Q: The target is ribosome maturation factor RimM from Flavobacteriales, possibly one domain of it, and the binder is a 77-residue minibinder.
Target sequence: MDISTDKKDFFLFAFIHPKSNFKGDIKIKVINNYNIDFKSVTTIFIEEDNILIPYKLKNIKRFNKNNLTLIIDDINTELKAHQLFSKKCFLPKRLLPERKGIDFYDFQVKGFVVIDKNKKKIGTIVEIIEKPFQSLMVVNTNLKEILIPIHQDIVLNVSHTKKEIQVELPNNFFNLF
Starting binder: SSAEDRLEYIINILKKYEDDREEAVEALEPFGEELYESGKSSHIIVIVFIPILIFYIEQGIPAEKLIEKLKAYMESQ

Folding the sequences together gives this model.
């Protein structure tokens, strides 16, 4: 196994549209941008049979915020491009700028334990629902899934070493939703 | 209180748009953003409830059920 192909070191960036032009240019729909500077991206990783295969880029063209065209080395015909249709594109996590506090990446905190201010376990994070100004943690408790807003007055501490997020919730929060 | 007034405003939005989920969300999002950007901690309850309400509206939860939950919260305070 090549060092660069371990999926845990990568994030899902985009899906490949099932079409190309006669030159083999690849259209992709971006899922997770994270404000990466695309001019610094020279290699994209495409999932084939559960492994990540590196592809060298000649160029990237942006049509809008969610749609890019990739010009990939050695993918210069429709036939070659067809082999990539509908596949998932990944990028290395090392390209991402560091985030601290409550400004974390969703993939960093999936599986973290959520605790209250007295360190009592509330549940485990299963998903982050991204919102423009206030995202939500989906937390699986023993009884149900609950939504906890990511807000500076709710989230008291984020510990990546302990894999814990400490929160303070309003009274009766669990009875409402 | 000011927080209680804001919760009643939200209830009125939910009543007004109970049959139009898209319009309910379009009314709540700018209100929630305005409160969030104000930074007033006295409104934290309203600020945290709005994105949760929007999520449940988008999931199809009936407005009547959401109003019932909000009123129960207000009475418990």
């Amino acid at each position: 196994m090549d060092i660069s192909t371990d999926k845990k070191d990568f994030f899902l960036f985009a899906f490949i549209h099932p079409k190309s032009n006669f030159k083999g240019d690849i259209k992709i729909k971006v899922i997770n941008n994270y404000n990466i500077d695309f001019k610094s991206v020279t290699t994209i990783f495409i999932e084939e049979d559960n492994i990540l295969i590196p592809y060298k880029l000649k160029n990237i063209k942006r049509f809008n915020k969610n749609n890019l065209t990739l010009i990939i080395d050695d993918i210069n015909t429709e036939l070659k491009a067809h082999q990539l249709f509908s596949k998932k594109c990944f990028l290395p996590k090392r390209l991402l700028p560091e985030r601290k506090g409550i400004d974390f990446y969703d993939f960093q905190v999936k599986g973290f334990v959520v605790i209250d201010k007295n360190k009592k376990k509330i549940g485990t994070i299963v998903e982050i629902i991204e919102k423009p100004f206030q995202s939500l943690m989906v937390v699986n408790t023993n009884l149900k899934e609950i939504l906890i807003p990511i807000h500076q007055d709710i989230v008291l501490n984020v510990s990546h070493t302990k894999k814990e997020i400490q929160v303070e919730l309003p009274n009766n929060f669990f009875n409402l939703f | 209180s000011s927080a209680e007034d804001r919760l009643e405003y939200i209830i009125n939005i939910l009543k007004k748009y109970e049959d139009d989920r898209e319009e309910a969300v379009e009314a709540l999002e700018p209100f929630g953003e305005e409160l969030y950007e104000s930074g007033k901690s006295s409104h934290i309850i309203v600020i945290v409830f709005i994105p949760i309400l929007i999520f449940y509206i988008e999931q199809g939860i009936p407005a009547e059920k959401l109003i019932e939950k909000l009123k129960a919260y207000m009475e418990s305070q």
All structures here, and every verdict on whether a swap helps or hurts binding, are computed, not measured. Trial 1 makes three swaps in the starting binder: I45P + Y73F + S76L. Ile45 is in helix 3, Tyr73 and Ser76 in helix 4. What happens?

A: The trio ranks about level with the start, so the start remains the current lead. Pro45 keeps only a faint touch on the target's Pro170, where Ile45 sat firmly. Phe73 holds Leu176 and adds Pro170. Ser76 gives up a hydrogen bond to Asn172, and Leu76 rests against that residue instead. Perhaps the ring at 73 matters more than its hydroxyl, since Phe73 keeps the greasy contact.

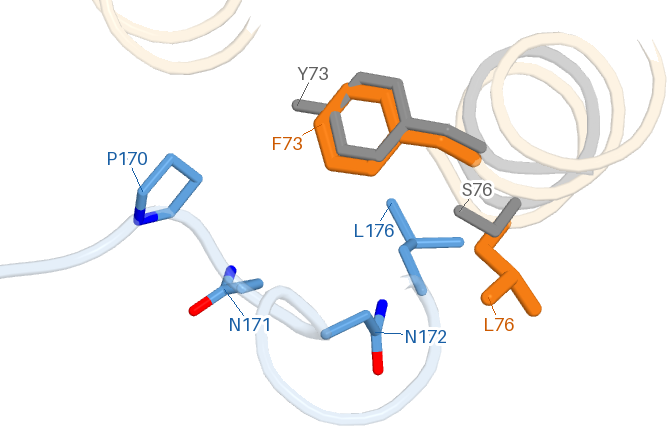
Y73F and S76L near the target's Pro170, Asn171, Asn172 and Leu176, with old side chains in gray, new ones in orange and target residues in blue. These views use one predicted model apiece and draw its polar contacts as dashes; the text counts only contacts that most of the models share.

Q: Trial 2 goes back to the starting binder and tries I47S + Y56I + E58S, all in helix 3. How does it fare?

A: It ranks far worse, and the current lead stays put. Before the swaps, Ile47 only grazes the target's Gln134 and His151, Tyr56 lies against Leu147 and Phe177, and Glu58 forms a salt bridge with Lys131. The variant's modelled placement is too uncertain to compare contacts. One likely factor is charge: Ser58 cannot pair with Lys131 as Glu58 does. The trial doesn't separate that from the other two swaps.

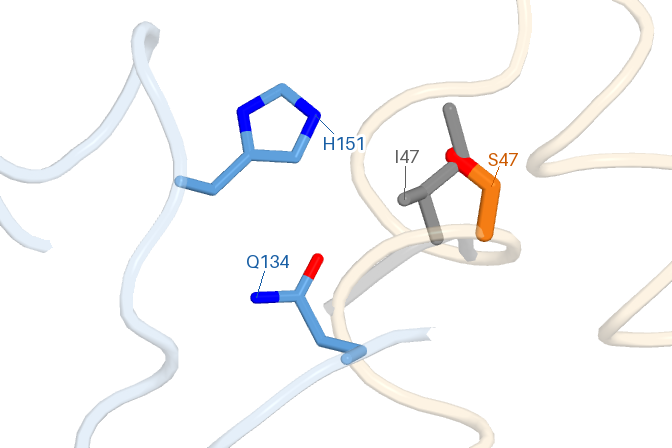
I47S beside the target's Gln134 and His151.

Q: Trial 3 tests F31H + L53A + F55H on the same lead. Phe31 is in helix 2, the other two in helix 3. What is the verdict?

A: This one ranks better and becomes the current lead, so His31, Ala53 and His55 are carried forward. Position 31 has no steady contact with the target before or after. Leu53 touches Phe177, and Ala53 lets that go. His55 keeps Phe55's contacts with Ile129 and Leu147 and adds Leu136, while the binder's Ile54 picks up Phe133. Histidine is still aromatic, which may be why it holds those greasy neighbors. Which swap brings the gain is not isolated.

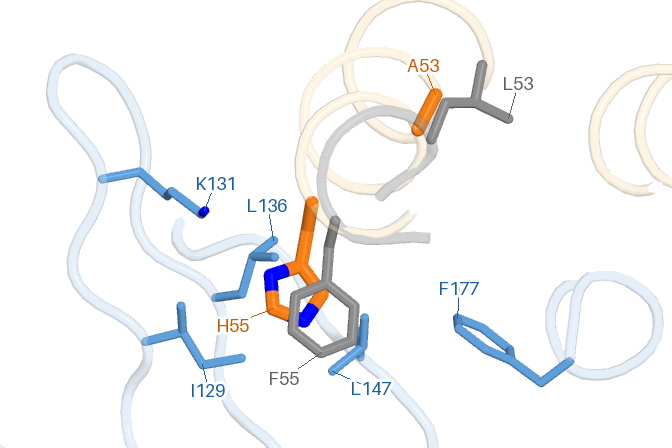
L53A and F55H near the target's Ile129, Lys131, Leu136, Leu147 and Phe177.

Q: Trial 4 adds F49V + S76L to that lead, one swap in helix 3 and one in helix 4. Does the ranking move?

A: It moves up: the pair is favored by the calculation, and Val49 and Leu76 join the current lead. Val49 keeps Phe49's contact with the target's Leu176 and gains Phe177. Ser76 only grazes Asn172 and Asn175, whereas Leu76 rests firmly on both. Elsewhere, Ile44 reaches Glu168, Ile47 reaches Ile154 and His55 gains a hydrogen bond to Lys131, though Tyr36 loses His151. Leucine's larger side chain probably explains the fuller contact at 76, but the two swaps can't be credited separately.

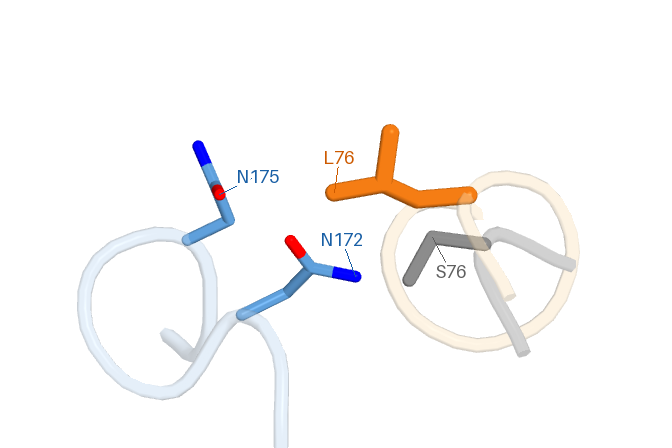
S76L beside the target's Asn172 and Asn175.

Q: Trial 5 changes A53M + K69Y + L76H. Position 53 is in helix 3, the others in helix 4. Do they improve the current lead?

A: No, the combination is predicted to diminish binding by a large margin, and the lead is kept. Met53 does gain the target's Phe177, and Tyr69 holds it as Lys69 did. But His76 keeps only a weak touch on Asn172 and loses Asn175. Val49 also drops Leu176 and Phe177, and Leu66 drops Phe177. Histidine is more polar than leucine, which may cost greasy contact at 76, but the blame can't be divided among the three.

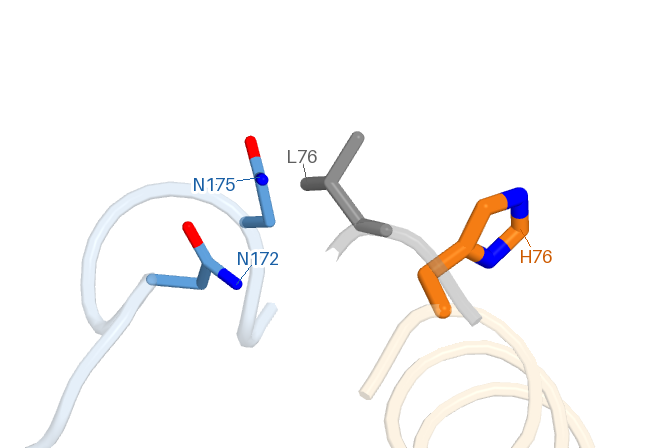
L76H beside the target's Asn172 and Asn175.

Q: Trial 6 is A3M + K15E + E33Q. The first two are in helix 1, the third in helix 2. Where does it land?

A: It lands level with the current lead, which stays unchanged. Positions 3 and 15 make no steady contact with the target in either version. Glu33 lies against the target's Phe133, while Gln33 makes only light contact with Phe133 and the target's own Lys65. Glu33 has no salt bridge to lose, so removing its charge may cost little.

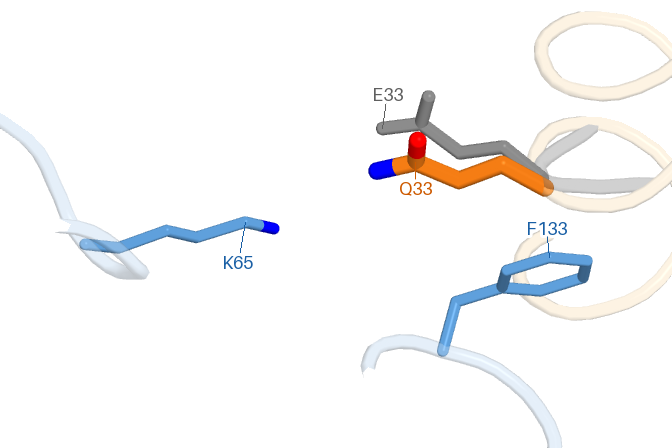
E33Q near the target's Lys65 and Phe133, with the old binder laid onto the new pose.

Q: Trial 7 replaces two tyrosines, Y56T in helix 3 and Y73Q in helix 4. What do the predictions say?

A: The pair is predicted to destabilize the complex, and strongly, so both tyrosines stay in the lead. Tyr56 covers the target's Leu147 and Phe177; Thr56 has no steady contact. Tyr73 bonds to the backbone of Asn171 and lies against Asn172 and Leu176; Gln73 keeps the hydrogen bond but loses both packing contacts. Lys69 gains Leu176, yet Ile44 loses Glu168 and Val49 loses Leu176 and Phe177. The likely cost is two aromatic rings' worth of greasy surface, with the share of each unknown.

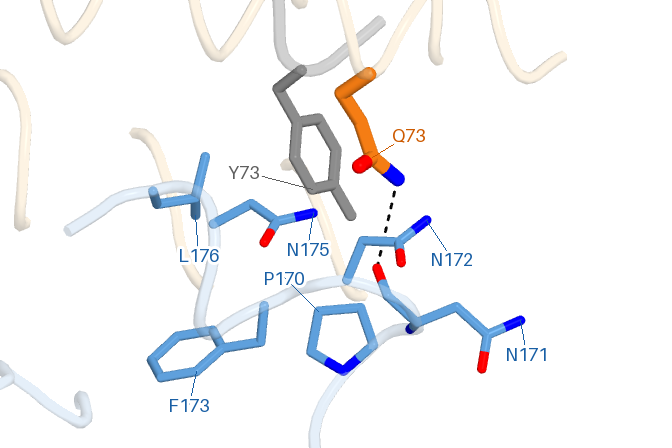
Y73Q among the target's Pro170, Asn171, Asn172, Phe173, Asn175 and Leu176.

Q: Trial 8 tries I44W + P51F in helix 3 and Y73N in helix 4. How does this rank?

A: Far lower than the current lead, which is retained. In the lead, Ile44 touches the target's Ile154, Glu168 and Pro170; Pro51 touches Gln134 and Pro149; and Tyr73 bonds to Asn171's backbone while covering Asn172 and Leu176. The variant has no dependable predicted pose, so the new contacts are unknown. Size is a plausible problem: tryptophan and phenylalanine are much bulkier than the residues they replace, while Asn73 is smaller and lacks the ring.

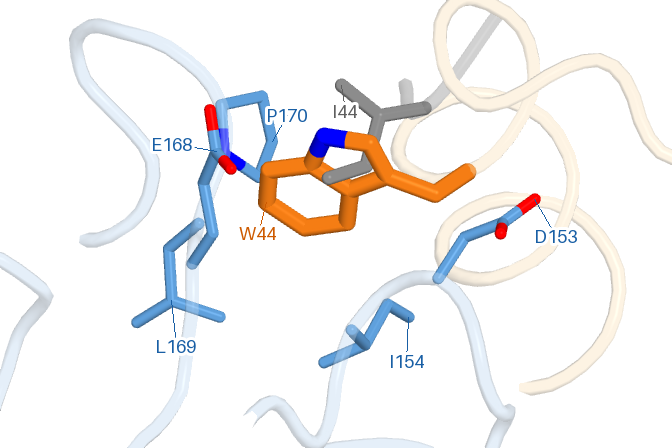
I44W near the target's Asp153, Ile154, Glu168, Leu169 and Pro170, with the variant laid onto the earlier design's pose.

Q: Trial 9 combines E58S in helix 3 with Y73K + L76P in helix 4. Is that any use to the lead?

A: It is heavily disfavored by the calculation, and nothing is carried forward. The lead has Glu58 paired with the target's Lys131, Tyr73 on Asn171, Asn172 and Leu176, and Leu76 on Asn172 and Asn175. Again the modelled pose is too unsure to show what replaces them. Losing the negative charge opposite Lys131 is a reasonable suspect, as Ser58 also appears in the poorly ranked trial 2, but it has company both times.

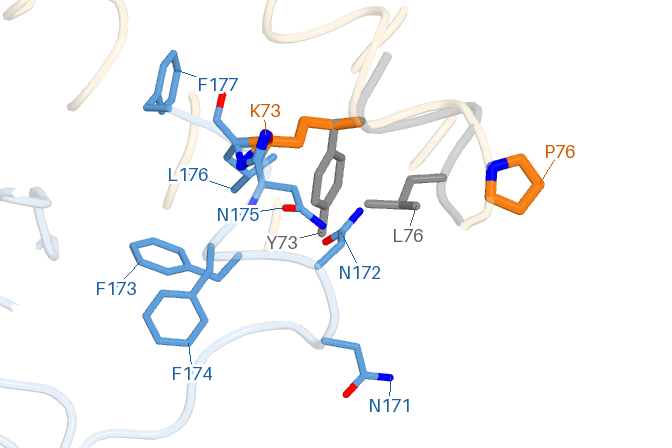
Y73K and L76P near the target's Asn171, Asn172, Phe173, Phe174, Asn175, Leu176 and Phe177.

Q: Trial 10 makes G32S in helix 2, I52L in helix 3 and Y73V in helix 4. What is the result?

A: It ranks worse, though not drastically, and the lead holds. Ser32 gains hydrogen bonds to the target's Gln134 through both its backbone and its side chain. Leu52 keeps Leu147, Pro149 and Phe177, trading Phe173 for Leu136. Val73 retains Leu176 but loses Asn172 and the bond to Asn171's backbone. Val48, Val49 and Leu76 each lose a contact too. Valine has neither tyrosine's ring nor its hydroxyl, which may outweigh the new bonds at 32.

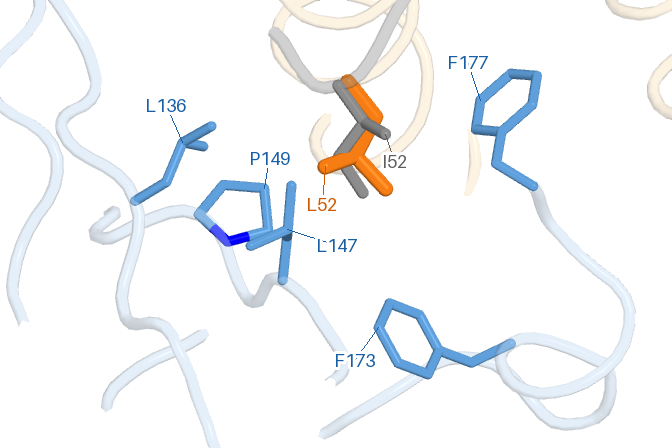
I52L near the target's Leu136, Leu147, Pro149, Phe173 and Phe177.

Q: Trial 11 is Y36N in helix 2 with I52L + H55W in helix 3. Better, worse or neither?

A: Neither: predicted binding is about the same, and the current lead is kept. Tyr36 lies on the target's Phe133 and Gln134; Asn36 instead bonds to Phe133's backbone and to His151. Leu52 keeps all four of Ile52's contacts: Leu147, Pro149, Phe173 and Phe177. Trp55 holds Ile129, Leu136 and Leu147 but gives up Lys131, including the hydrogen bond. Polar contacts gained at 36 may offset those lost at 55.

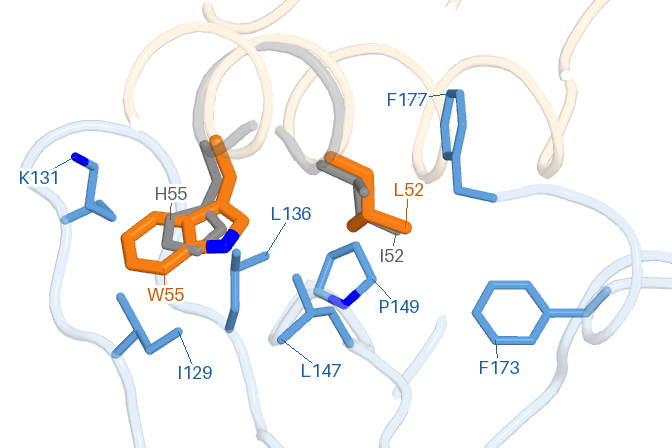
I52L and H55W near the target's Ile129, Lys131, Leu136, Leu147, Pro149, Phe173 and Phe177.

Q: Trial 12 puts in two tyrosines, I52Y in helix 3 and K69Y in helix 4. How do they do?

A: They rank far lower, so Ile52 and Lys69 remain. Tyr52 keeps the target's Leu147, Phe173 and Phe177 and gains a hydrogen bond to Leu147's backbone, but loses Pro149. Tyr69 only brushes Phe177, which Lys69 holds firmly. Ile44 and Val48 also lose Ile154, and Val49 loses Phe177. Tyrosine is larger and more polar than isoleucine, so it may suit this greasy neighborhood poorly despite the added bond.

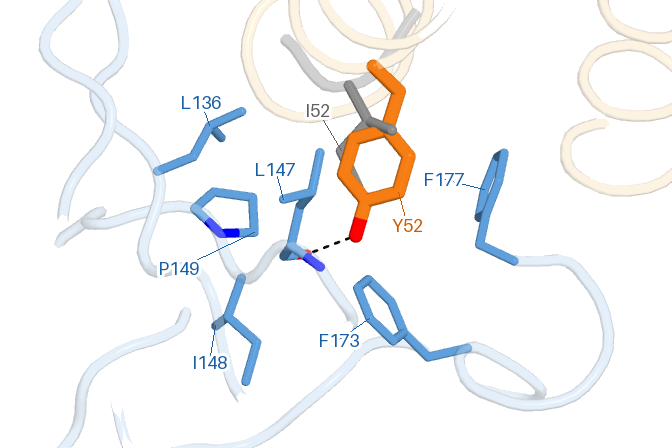
I52Y near the target's Leu136, Leu147, Ile148, Pro149, Phe173 and Phe177.

Q: Trial 13 stays in helix 3 with P51A + Y56L. What changes?

A: The ranking hardly does; the pair is about equal to the current lead and is not adopted. Ala51 keeps the target's Gln134 and swaps Pro149 for Phe133. Leu56 keeps Phe177 but lets go of Leu147. Around them, Tyr36 and Ile44 gain His151, while Ile44 loses Glu168 and Pro170 and Ile47 loses Ile154. Leucine is still large and greasy, unlike the Thr56 of trial 7, which may be why this loss of a ring is tolerated.

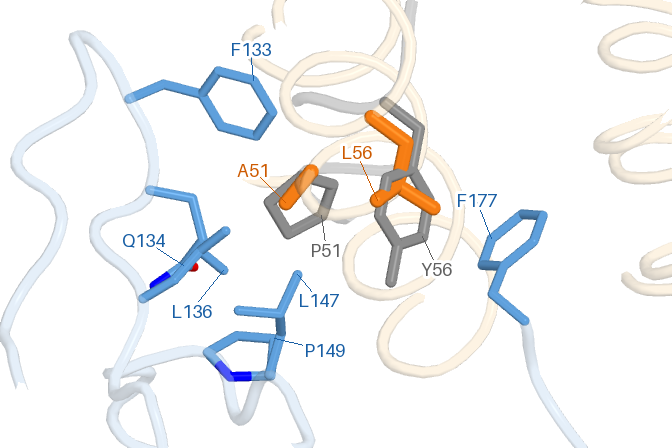
P51A and Y56L near the target's Phe133, Gln134, Leu136, Leu147, Pro149 and Phe177.

Q: Trial 14 takes S41K in a loop, H55W in helix 3 and K69F in helix 4. Where does that leave the lead?

A: In place, because the trio is predicted to bind far less well. Lys41 touches the target's Asp153 as lightly as Ser41 did. Trp55 again keeps Ile129, Leu136 and Leu147 and loses Lys131, just as in the level trial 11. Phe69 leaves Phe177 for Asn172, Asn175 and Leu176, while Val49 loses Leu176 and Phe177, and Ile44 loses Pro170. Suspicion leans toward K69F, perhaps because a bulky ring displaces its neighbors, but no variant tests it alone.

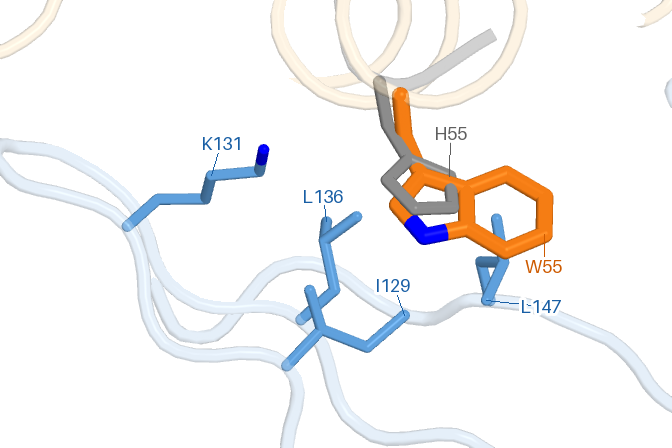
H55W near the target's Ile129, Lys131, Leu136 and Leu147.

Q: Trial 15 tries G39L in a loop, Y56V in helix 3 and Y73L in helix 4. What is the outcome?

A: A much lower ranking, with the lead unchanged. Gly39 only skims the target's Gln152 and Asp153, so the contacts most at stake are Tyr56's on Leu147 and Phe177 and Tyr73's on Asn171, Asn172 and Leu176. No trustworthy pose emerges for the variant. Both replacements are greasy but lack a ring, and Val56 is also much smaller, so greasiness alone may not be enough. The effect of Leu39 can't be ruled out.

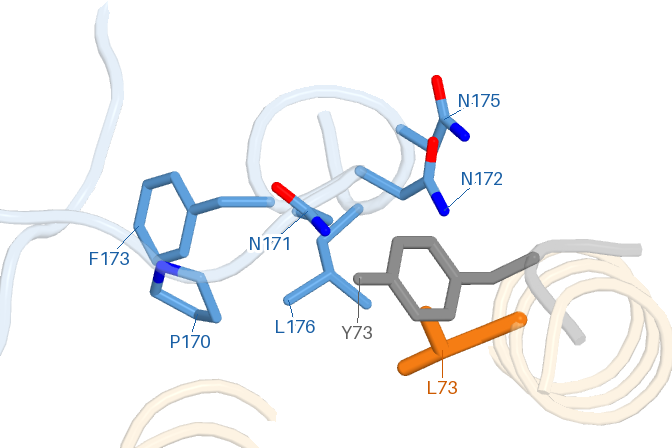
Y73L among the target's Pro170, Asn171, Asn172, Phe173, Asn175 and Leu176.

Q: Trial 16 changes P30E + E33Q in helix 2 and K65Y in helix 4. How does it compare?

A: It is predicted to boost binding and becomes the current lead, carrying Glu30, Gln33 and Tyr65 forward. The contacts don't clearly explain why. Position 30 has no steady contact before or after, Gln33 touches the target's Phe133 more weakly than Glu33 did, and Tyr65 only grazes Phe177. Tyr36 gains His151 and a hydrogen bond to Gln134, while Ile52 loses Pro149. E33Q sat in the level trial 6, so the gain may owe more to the other swaps, but that is unproven.

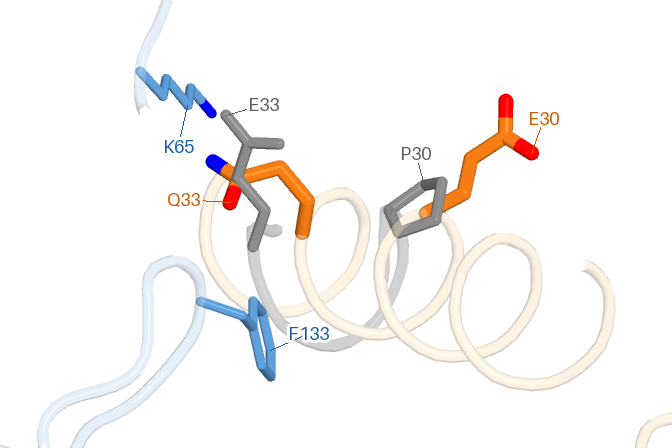
P30E and E33Q near the target's Lys65 and Phe133.

Q: Trial 17 builds on that with I44V + V49P in helix 3 and Y73E in helix 4. Does the lead change again?

A: No, this version ranks far worse. In the lead, Ile44 touches the target's Ile154, Glu168 and Pro170, Val49 touches Leu176 and Phe177, and Tyr73 holds Asn171, Asn172 and Leu176. The variant's predicted pose is unreliable, so their fate is unclear. Glu73 puts a negative charge where a mostly greasy ring sat, a plausible penalty, though the other two swaps may share it.

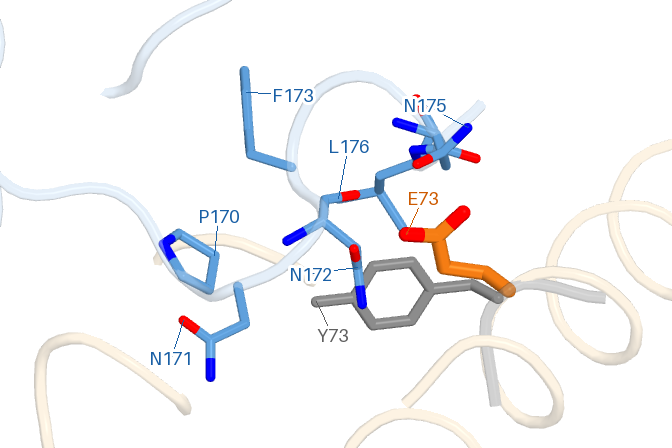
Y73E among the target's Pro170, Asn171, Asn172, Phe173, Asn175 and Leu176, with the variant laid onto the earlier design's pose.

Q: Which design finishes on top, then?

A: The one from trial 16, which ranks far better than the start. It carries P30E + F31H + E33Q + F49V + L53A + F55H + K65Y + S76L.
Final binder: SSAEDRLEYIINILKKYEDDREEAVEALEEHGQELYESGKSSHIIVIVVIPIAIHYIEQGIPAEYLIEKLKAYMELQ

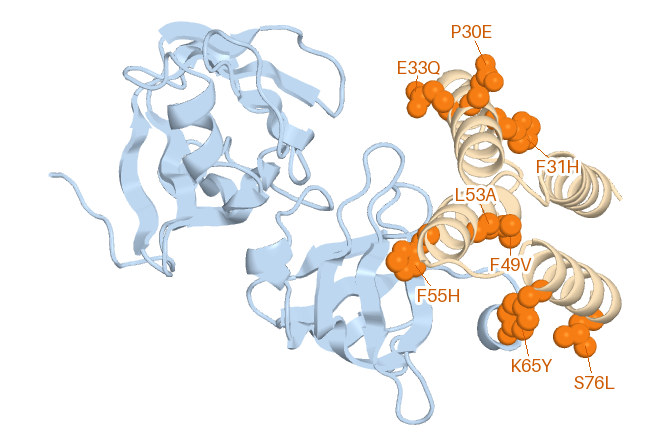
The whole final complex, with the target in pale blue, the binder in pale orange and the side chains that differ from the start as orange spheres.

Q: What does this target want from a binder?

A: The predictions favor a greasy helix 3, flanked by a few well-placed polar groups. Ile52 and Tyr56 cover the target's Leu147 and Phe177. Leucine is tolerated at either position in some combinations, but Tyr52 and smaller residues at 56 appear only in trials that rank far worse. Ile44, Val49 and Pro51 add contacts along the same helix. Bulky swaps at 44 and 51 are best avoided, although Ala51 passes in one pair.

Near Lys131, the predictions favor Glu58 for its opposite charge, and His55, which combines an aromatic ring with a hydrogen bond. Both trials with Ser58 fall far behind, while Trp55 gives mixed results.

In helix 4, position 73 calls for an aromatic ring: phenylalanine holds level in the starting binder, but every non-aromatic replacement sits in a losing trial. Leu76 suits Asn172 and Asn175 better than histidine or proline appears to. Lys69 is best kept, since aromatic swaps there always accompany a steep drop. Position 33 is more forgiving, and its charge seems dispensable.

Most of these swaps were tried in company, so each lesson is a lean, not a proof, and whether any of these designs truly binds remains unknown.